The target was an anti-sigma factor antagonist from Spirochaetota, or possibly one domain of it: MDLVIEEKNGEGCDIVALSGRLNGASAPEFKQRIRQIVEGGKSRLILDMAGVSFIDSSGLSALISGLKATREAGGFLRLASLGSQVAAVIKLMMLDRVFDVYADVTAAMP

The starting design was an 87-residue minibinder with four helices: SSEFEEEIEDEEAEEVFEAVDDALTEEQKKYFAEAVEKAEKKVEKKGFSKEEEDKLYAEERKKLLKKLGPKLAKLYAKALEVLMEEQ

Structure prediction before any mutation:
């Protein structure tokens, strides 16, 4: 039920790998972790969402919060490897016009 | 018109999205989850073309926004518009 968040350094960016569910229970932890990363000087982020099986409206709000935090710091937040449920949420809410979505982490690299 | 919108930051759009999420009743959240599952299953099951998928999502989106009511649907549309604008 919980969300696992793992940070890895990349070339010119950092990869934040998510596993589990991004919902009302896990959204606060996700938002705090992204703020900590950005406050640490890392604002060019790729979210590896291959392990994310579920997102709801609270999780979507948390993603938007992360997008804002990285943009304010002059960076980006790129989404990679969306599963079918997450892709459906993004498409249904027309957020495929807002988020930069990539097939995998390699494609998302700057 | 766009001058005012150009002064609206991502921070304001985030606040609107959070407000919409906070205003959703448990019934509306359940409906949202069911709408997503319904769309996902239809796309997976039928092997839709891109045009058919777009039509499906447009239809389901219209139903979802109607369920939210005009107030929340308008707030959502405003927040989406702000997020799509480049600064």
């Amino acid at each position: 039920m919980d969300l696992v968040i793992e940070e890895k350094n990349g070339e010119g960016c950092d990869i934040v790998a998510l596993s589990g569910r991004l919902n009302g229970a896990s959204a606060p932890e996700f938002k705090q972790r992204i703020r900590q990363i950005v406050e640490g000087g890392k604002s060019r982020l790729i979210l590896d969402m291959a392990g994310v099986s579920f997102i709801d409206s609270s999780g979507l709000s948390a993603l938007i919060s992360g997008l804002k935090a990285t943009r304010e710091a002059g960076g980006f937040l790129r989404l990679a490897s969306l599963g079918s449920q997450v892709a459906a949420v993004i498409k249904l809410m027309m957020l495929d016009r807002v988020f930069d979505v990539y097939a995998d982490v390699t494609a998302a690299m700057p | 018109s766009s001058e005012f919108e150009e002064e609206i930051e991502d921070e304001e759009a985030e606040e609107v999205f959070e407000a919409v999420d906070d205003a959703l009743t448990e019934e509306q959240k359940k409906y949202f989850a069911e709408a997503v599952e319904k769309a996902e299953k239809k796309v997976e099951k039928k092997g839709f073309s891109k045009e058919e998928e777009d039509k499906l999502y447009a239809e389901e989106r219209k139903k979802l926004l109607k369920k939210l009511g005009p107030k929340l649907a308008k707030l959502y549309a405003k927040a989406l518009e702000v997020l799509m604008e480049e600064q």

The site on the target was largely helical. It offered hydrophobic side chains, including Ile64, Val89, Leu92, Met93 and Met94, alongside polar ones such as Ser57, Lys68 and Lys91. All structures and outcomes described here were computed predictions, and experiments might show something different. Each trial altered the best design so far, called the baseline.

Trial 1 made the change Asp21→Phe in helix 1, where the aspartate hydrogen-bonded to target Ser57 and Ser58. Compared with the baseline, this produced far tighter predicted binding, and it was kept. The binder shifted, and the new ring lay against target Ser57, Leu60, Ser61, Ile64, Met93 and Leu95. Burying this largely hydrophobic patch was probably worth more than the old hydrogen bonds, which water can also supply.

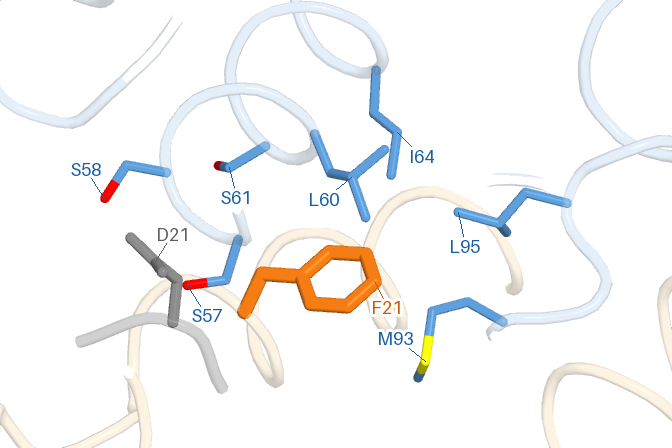
Asp21→Phe, with the old side chain gray, the new one orange, and target Ser57, Ser58, Leu60, Ser61, Ile64, Met93 and Leu95 blue. Here and below, any dashes link polar atoms that lie close in one sampled model; a bond that most other predictions lack is treated as absent in the text.

Trial 2 tried Glu40→Leu in helix 2. The glutamate hydrogen-bonded to target Ser84 and the backbone of Gln85. With leucine in place, modelled binding was about the same, and the baseline stood. Leucine still touched target Ser84, Gln85 and Ala88, suggesting that the hydrogen bonds were dispensable.

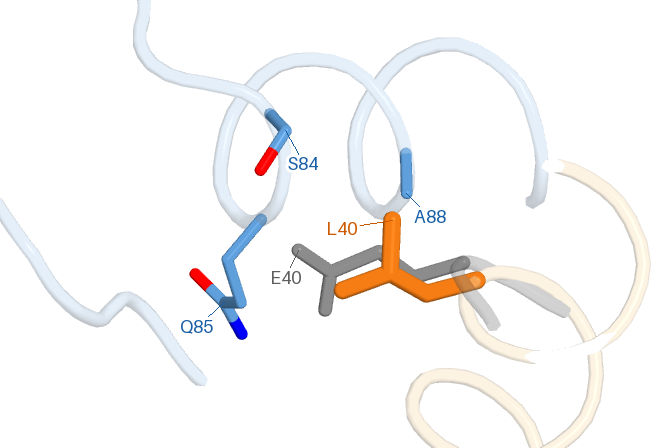
Glu40→Leu beside target Ser84, Gln85 and Ala88.

Trial 3 combined Glu14→Tyr and Phe17→Val in helix 1 with Gln87→Trp at the chain's end. The glutamate formed a salt bridge with target Arg71, the phenylalanine touched target Leu95 and Val98, and the glutamine grazed target Arg97. The variant was predicted to bind worse and was dropped. It sat differently, with tyrosine on target Ile64 and Ser65, valine on target Leu60 and Ile64, and tryptophan on target Leu67 and Lys68. No single change could be blamed.

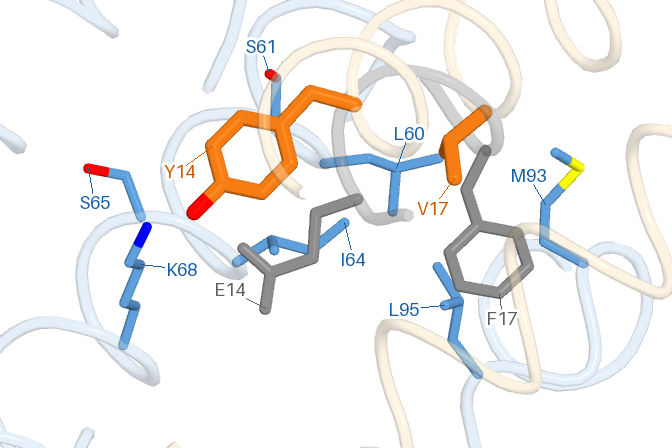
Glu14→Tyr and Phe17→Val near target Leu60, Ile64 and Ser65, with the old binder laid onto the new pose.

Trial 4 made Leu80→Lys in helix 4, where leucine rested on target Met94. In the prediction, this variant seemed to bind less strongly than the baseline, and it was set aside. Lysine still reached that methionine, but the binder shifted and helix 1 rearranged its salt bridges. The local contact did not explain the loss.

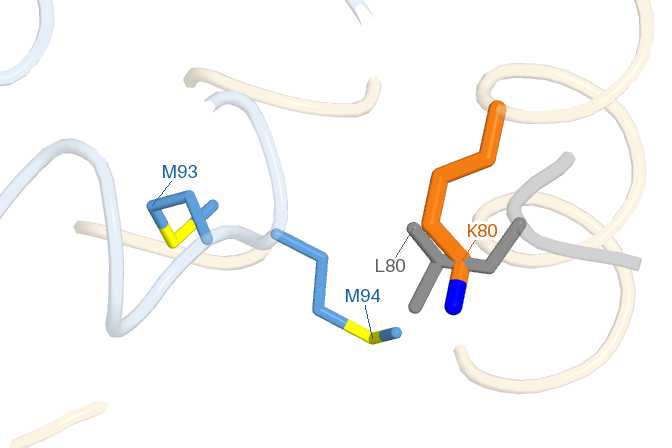
Leu80→Lys beside target Met93 and Met94.

Trial 5 tested Glu18→Ile in helix 1. The glutamate touched target Ser61 and Ile64 and paired with target Lys68. The computed verdict was strongly destabilizing for binding, so glutamate stayed. Isoleucine met target Ser57, Leu60 and Ser61 in a shifted pose, while binder Phe21 lost target Ile64. A hydrophobic residue here may have drawn the helix out of a better alignment.

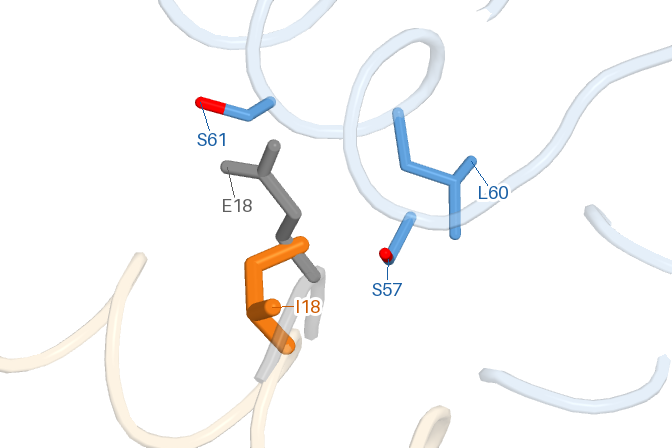
Glu18→Ile near target Ser57, Leu60 and Ser61, with the old binder laid onto the new pose.

Trial 6 made Val36→Leu in helix 2, where valine nestled against target Gln85, Val89 and Leu92. Relative to the baseline, this gave far looser predicted binding and was discarded. The binder adopted a different pose, with leucine touching only target Lys91. The original space probably could not accommodate a longer, differently branched side chain, however similar its chemistry.

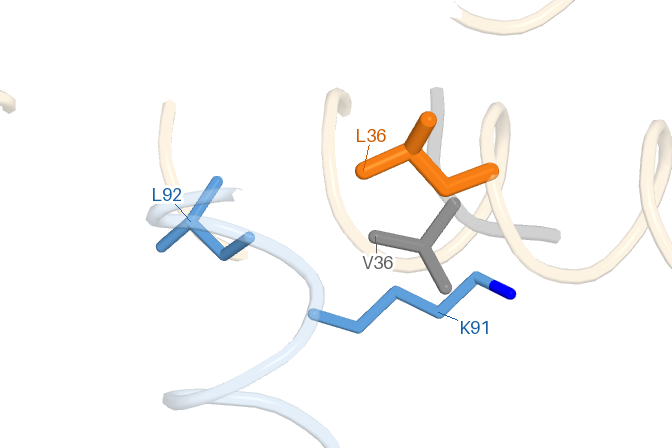
Val36→Leu near target Lys91 and Leu92, with the old binder laid onto the new pose.

Trial 7 paired Glu14→Tyr with Ala33→Gln, the latter in helix 2. The glutamate bridged to target Arg71, and the alanine just brushed target Phe54. With both changes in place, the design was expected to bind better and became the baseline. Tyrosine lay along target Ile64, Leu67 and Lys68 and hydrogen-bonded to Arg71, while glutamine reached target Phe54 and Asp56. Both covered more surface while offering a polar tip, so either could have contributed.

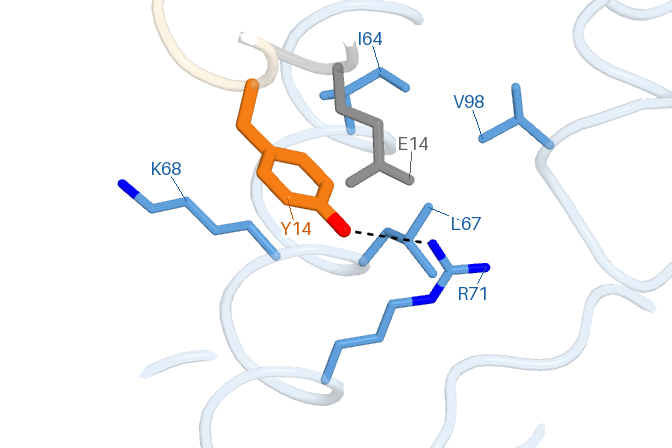
Glu14→Tyr among target Ile64, Leu67, Lys68, Arg71 and Val98.

Trial 8 joined Phe32→Met in helix 2 with Leu80→Lys. The ring touched target Asp56, Ser57, Val89 and Met93, and the leucine touched target Met94. The variant was predicted to bind about as well and was not adopted. Methionine retained only target Ser57, and lysine retained target Met94. New contacts from binder Phe21 may have offset the losses.

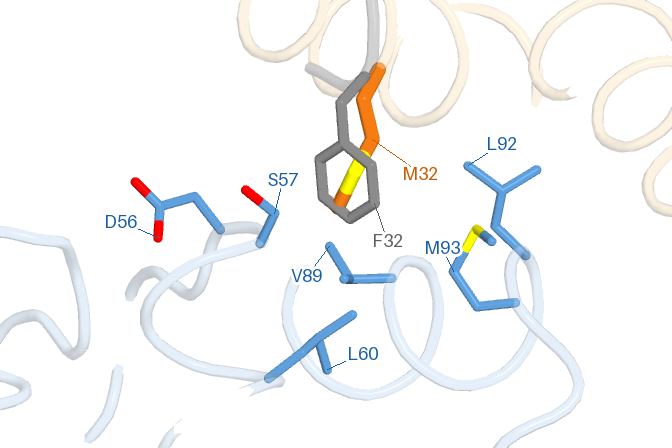
Phe32→Met near target Asp56, Ser57, Val89 and Met93.

Trial 9 tried Leu24→Phe in a binder loop, where leucine skimmed target Ser57. The modelled variant seemed to bind about as strongly as the baseline, which stood. The ring settled against the same serine, apparently finding no hydrophobic partner to reward its size.

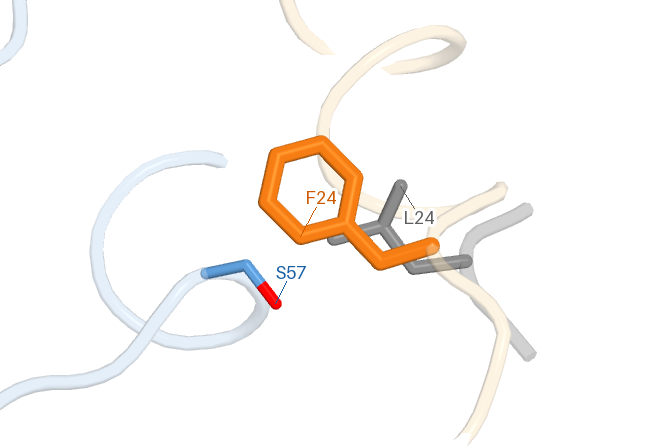
Leu24→Phe beside target Ser57.

Trial 10 combined Glu18→Arg and Phe32→Leu. The glutamate contacted target Ser61, Ile64 and Ser65, and the ring met target Asp56, Ser57, Val89 and Met93. The pair was computed to destabilize binding and was dropped. Arginine hydrogen-bonded to target Ser65 but sat near target Lys68, while leucine reached only target Met93. Repulsion between the positive charges was a plausible cause, though neither change was tested alone.

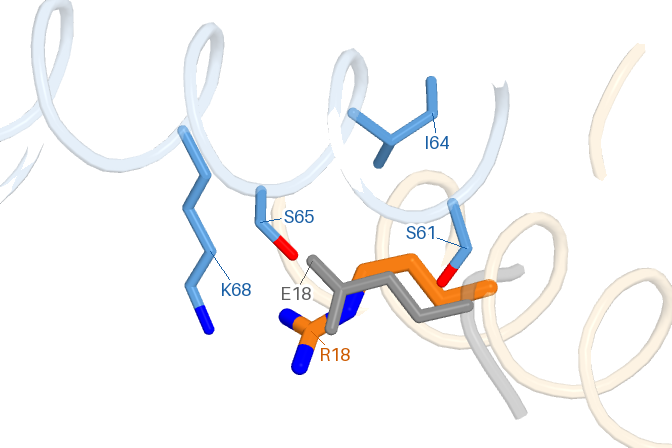
Glu18→Arg near target Ser61, Ile64, Ser65 and Lys68.

Trial 11 made Ala39→Ile in helix 2, with Leu80→Lys and Met84→Ile in helix 4. The alanine had no lasting contact, the leucine touched target Met94, and the methionine touched target Arg97. Together they produced tighter predicted binding than the baseline, and all were carried forward. Binder Ile39 grazed target Leu92, binder Lys80 stayed on target Met94, and binder Ile84 covered target Met94, Arg97 and Val98. That broader hydrophobic contact may have helped, but the credit could not be divided.

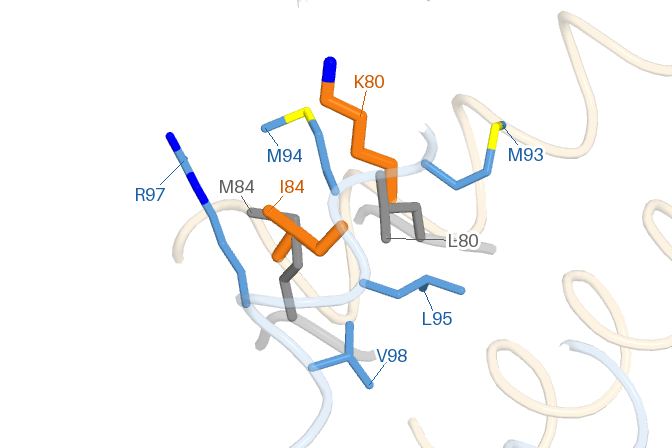
Met84→Ile and Leu80→Lys near target Met93, Met94, Leu95, Arg97 and Val98.

Trial 12 tested Glu15→Asp in helix 1, where glutamate both leaned on target Lys68 and formed a salt bridge with it. With aspartate in place, expected binding was similar, so the baseline remained. The shorter acid kept its bridge, which was perhaps enough, although binder Glu18 lost its own to the same lysine.

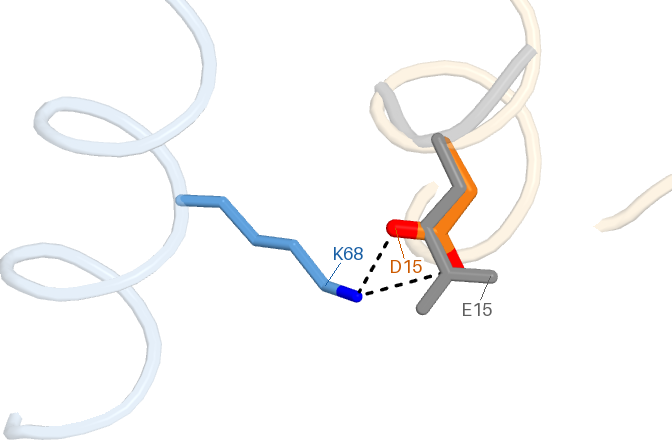
Glu15→Asp beside target Lys68.

Trial 13 made Phe32→Met alone. By then the ring touched target Ser57, Leu60, Val89, Leu92 and Met93. The variant was predicted to bind about as well, and phenylalanine stayed. Methionine met only target Asp56 and Ser57. The contacts did not explain why giving up so much hydrophobic packing cost so little.

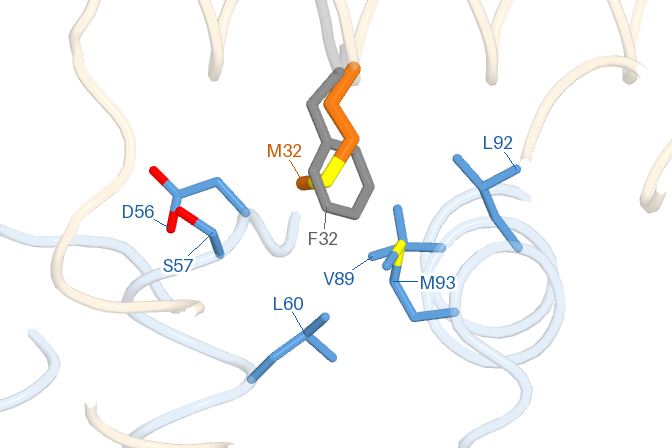
Phe32→Met among target Asp56, Ser57, Leu60, Val89, Leu92 and Met93.

Trial 14 combined Glu18→His with Tyr57→Trp, the latter in helix 3. The glutamate touched target Ile64 and Ser65 and bridged to Lys68, while the tyrosine lay on target Ala88, Lys91 and Leu92. The modelled variant seemed to bind far less strongly than the baseline and was rejected. It could not be placed reliably on the target, so there were no new contacts to interpret. Lost charge, added bulk or both might have been responsible.

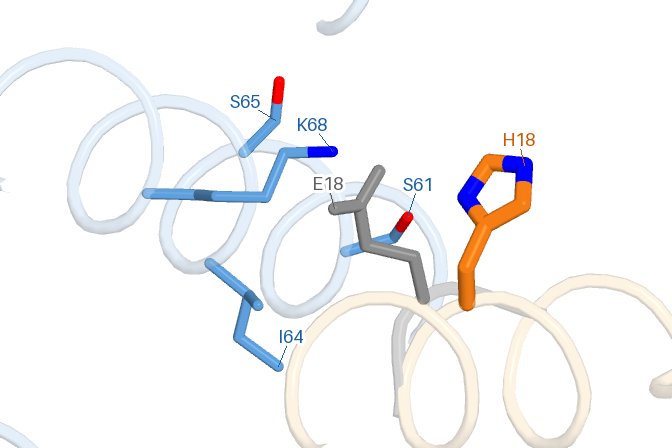
Glu18→His near target Ser61, Ile64, Ser65 and Lys68, with the variant laid onto the earlier design's pose.

Trial 15 paired Phe32→Met with Glu40→Leu. The ring covered the patch around target Val89 and Met93, and the glutamate hydrogen-bonded to target Ser84 and Gln85. The computed verdict was neutral for binding, and neither was kept. Methionine met target Asp56 and Ser57, and leucine met target Ser84, Gln85 and Ala88. Changes tolerated separately appeared tolerable together.

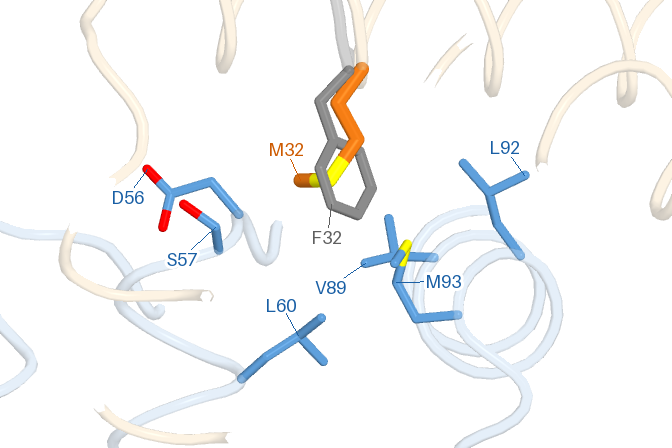
Phe32→Met with target Asp56, Ser57, Leu60, Val89, Leu92 and Met93.

Trial 16 combined Leu24→Phe and Glu40→Leu, at positions that brushed target Ser57 and hydrogen-bonded to target Ser84 and Gln85, respectively. This produced predicted binding equivalent to the baseline's, so nothing was carried forward. The ring rested on target Ser57 and the new leucine on target Ser84, Gln85 and Ala88. These mostly polar surfaces probably offered little to hydrophobic side chains.

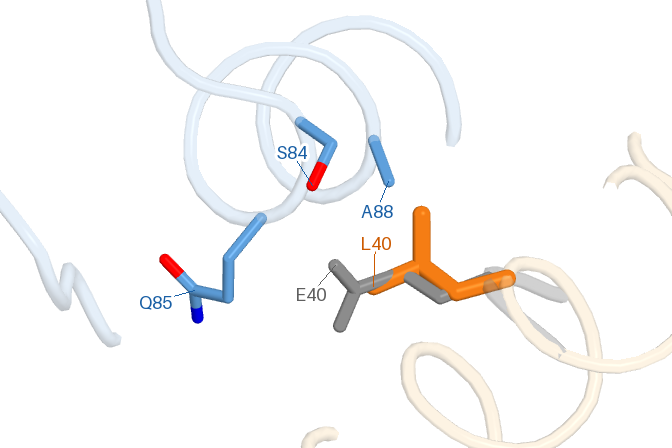
Glu40→Leu near target Ser84, Gln85 and Ala88.

Trial 17 joined Phe32→Met with Lys71→Asp, the latter in helix 4. The ring lay on the patch around target Val89, whereas the lysine had no consistent target partner. With both in place, the binder was expected to bind much the same, and the baseline held. Methionine again met target Asp56 and Ser57. Aspartate found no partner either, which likely made the charge reversal harmless.

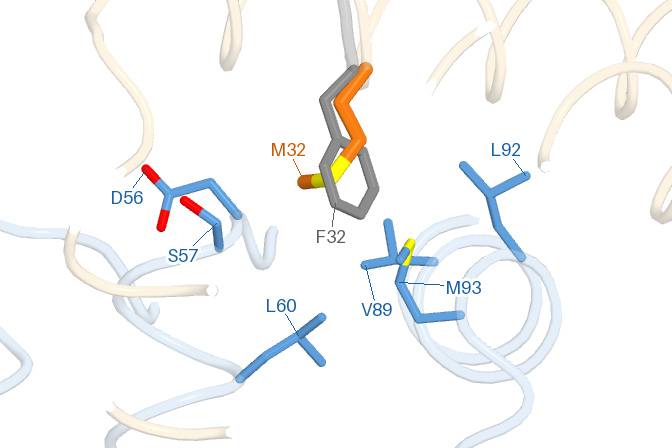
Phe32→Met beside target Asp56, Ser57, Val89 and Met93.

Trial 18 made Glu12→Ser in helix 1, Phe32→Met, and Glu85→Ala near the chain's end. Neither glutamate steadily touched the target, while the ring occupied its usual hydrophobic patch. The variant was predicted to bind worse and was dropped. Serine grazed target Lys68, methionine met target Asp56 and Ser57, and alanine made no lasting contact. Binder Phe21 lost its hold on target Ile64 and its backbone hydrogen bond to target Ser57, hinting at an indirect effect that could not be traced to one change.

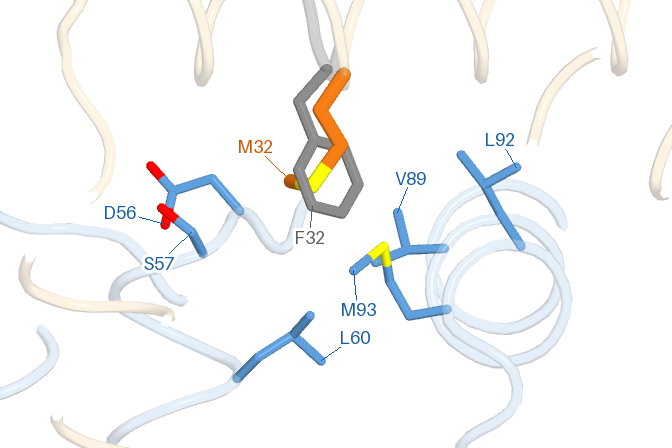
Phe32→Met near target Asp56, Ser57, Leu60 and Leu92.

Trial 19 combined Glu12→Ser, Leu24→Phe and Glu40→Leu. Binder Glu12 had no regular partner, the leucine skimmed target Ser57, and binder Glu40 hydrogen-bonded to target Ser84 and Gln85. In the prediction, the variant seemed to bind about as strongly as the baseline, which was retained. Serine stayed out of steady contact, phenylalanine touched target Ser57, and leucine met target Ser84, Gln85 and Ala88. Again, little useful surface appeared to be gained.

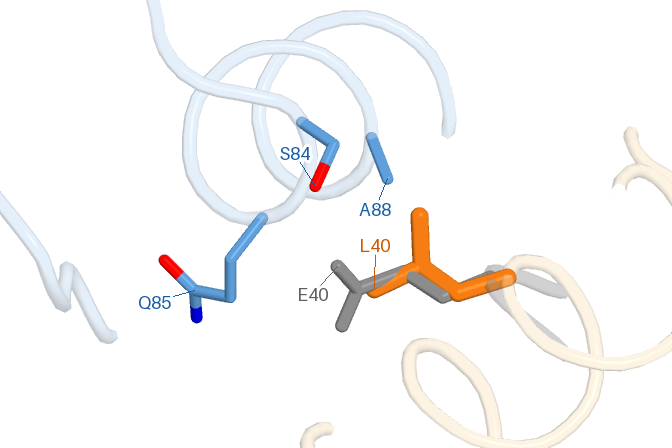
Glu40→Leu with target Ser84, Gln85 and Ala88.

The best design overall came from trial 11 and was predicted to bind far better than the start, with a confidently modelled interface. It carried Glu14→Tyr, Asp21→Phe, Ala33→Gln, Ala39→Ile, Leu80→Lys and Met84→Ile.

Its sequence was: SSEFEEEIEDEEAYEVFEAVFDALTEEQKKYFQEAVEKIEKKVEKKGFSKEEEDKLYAEERKKLLKKLGPKLAKLYAKAKEVLIEEQ

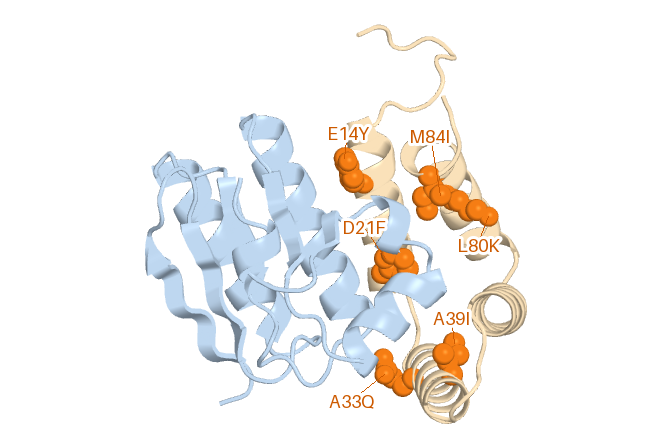
The whole final complex, with the target pale blue, the binder pale orange, and side chains that differ from the start as orange spheres.

Above all, the predictions favored a large hydrophobic side chain at binder position 21, where phenylalanine faced target Leu60, Ile64, Met93 and Leu95. As parts of combined changes, they also favored tyrosine at 14 reaching target Arg71, glutamine at 33 on the loop around target Phe54, and isoleucine at 84 against target Met94 and Val98. Binder Tyr57, Arg61, Leu64 and Tyr76 held the stretch from target Ala88 to Met94 in both the starting and final designs, though none was tested alone.

The predictions further favored keeping the compact valine at binder position 36 and the glutamate at 18, near target Lys68. Binder positions 15, 24, 32 and 40 were more forgiving, accepting aspartate, phenylalanine, methionine and leucine, respectively, without gain. Lysine at 80 depended on context, since it hurt alone yet appeared in the best design. The clearest things to avoid were extra bulk at 36 and loss of the acid at 18, as every variant with either change was predicted to bind worse.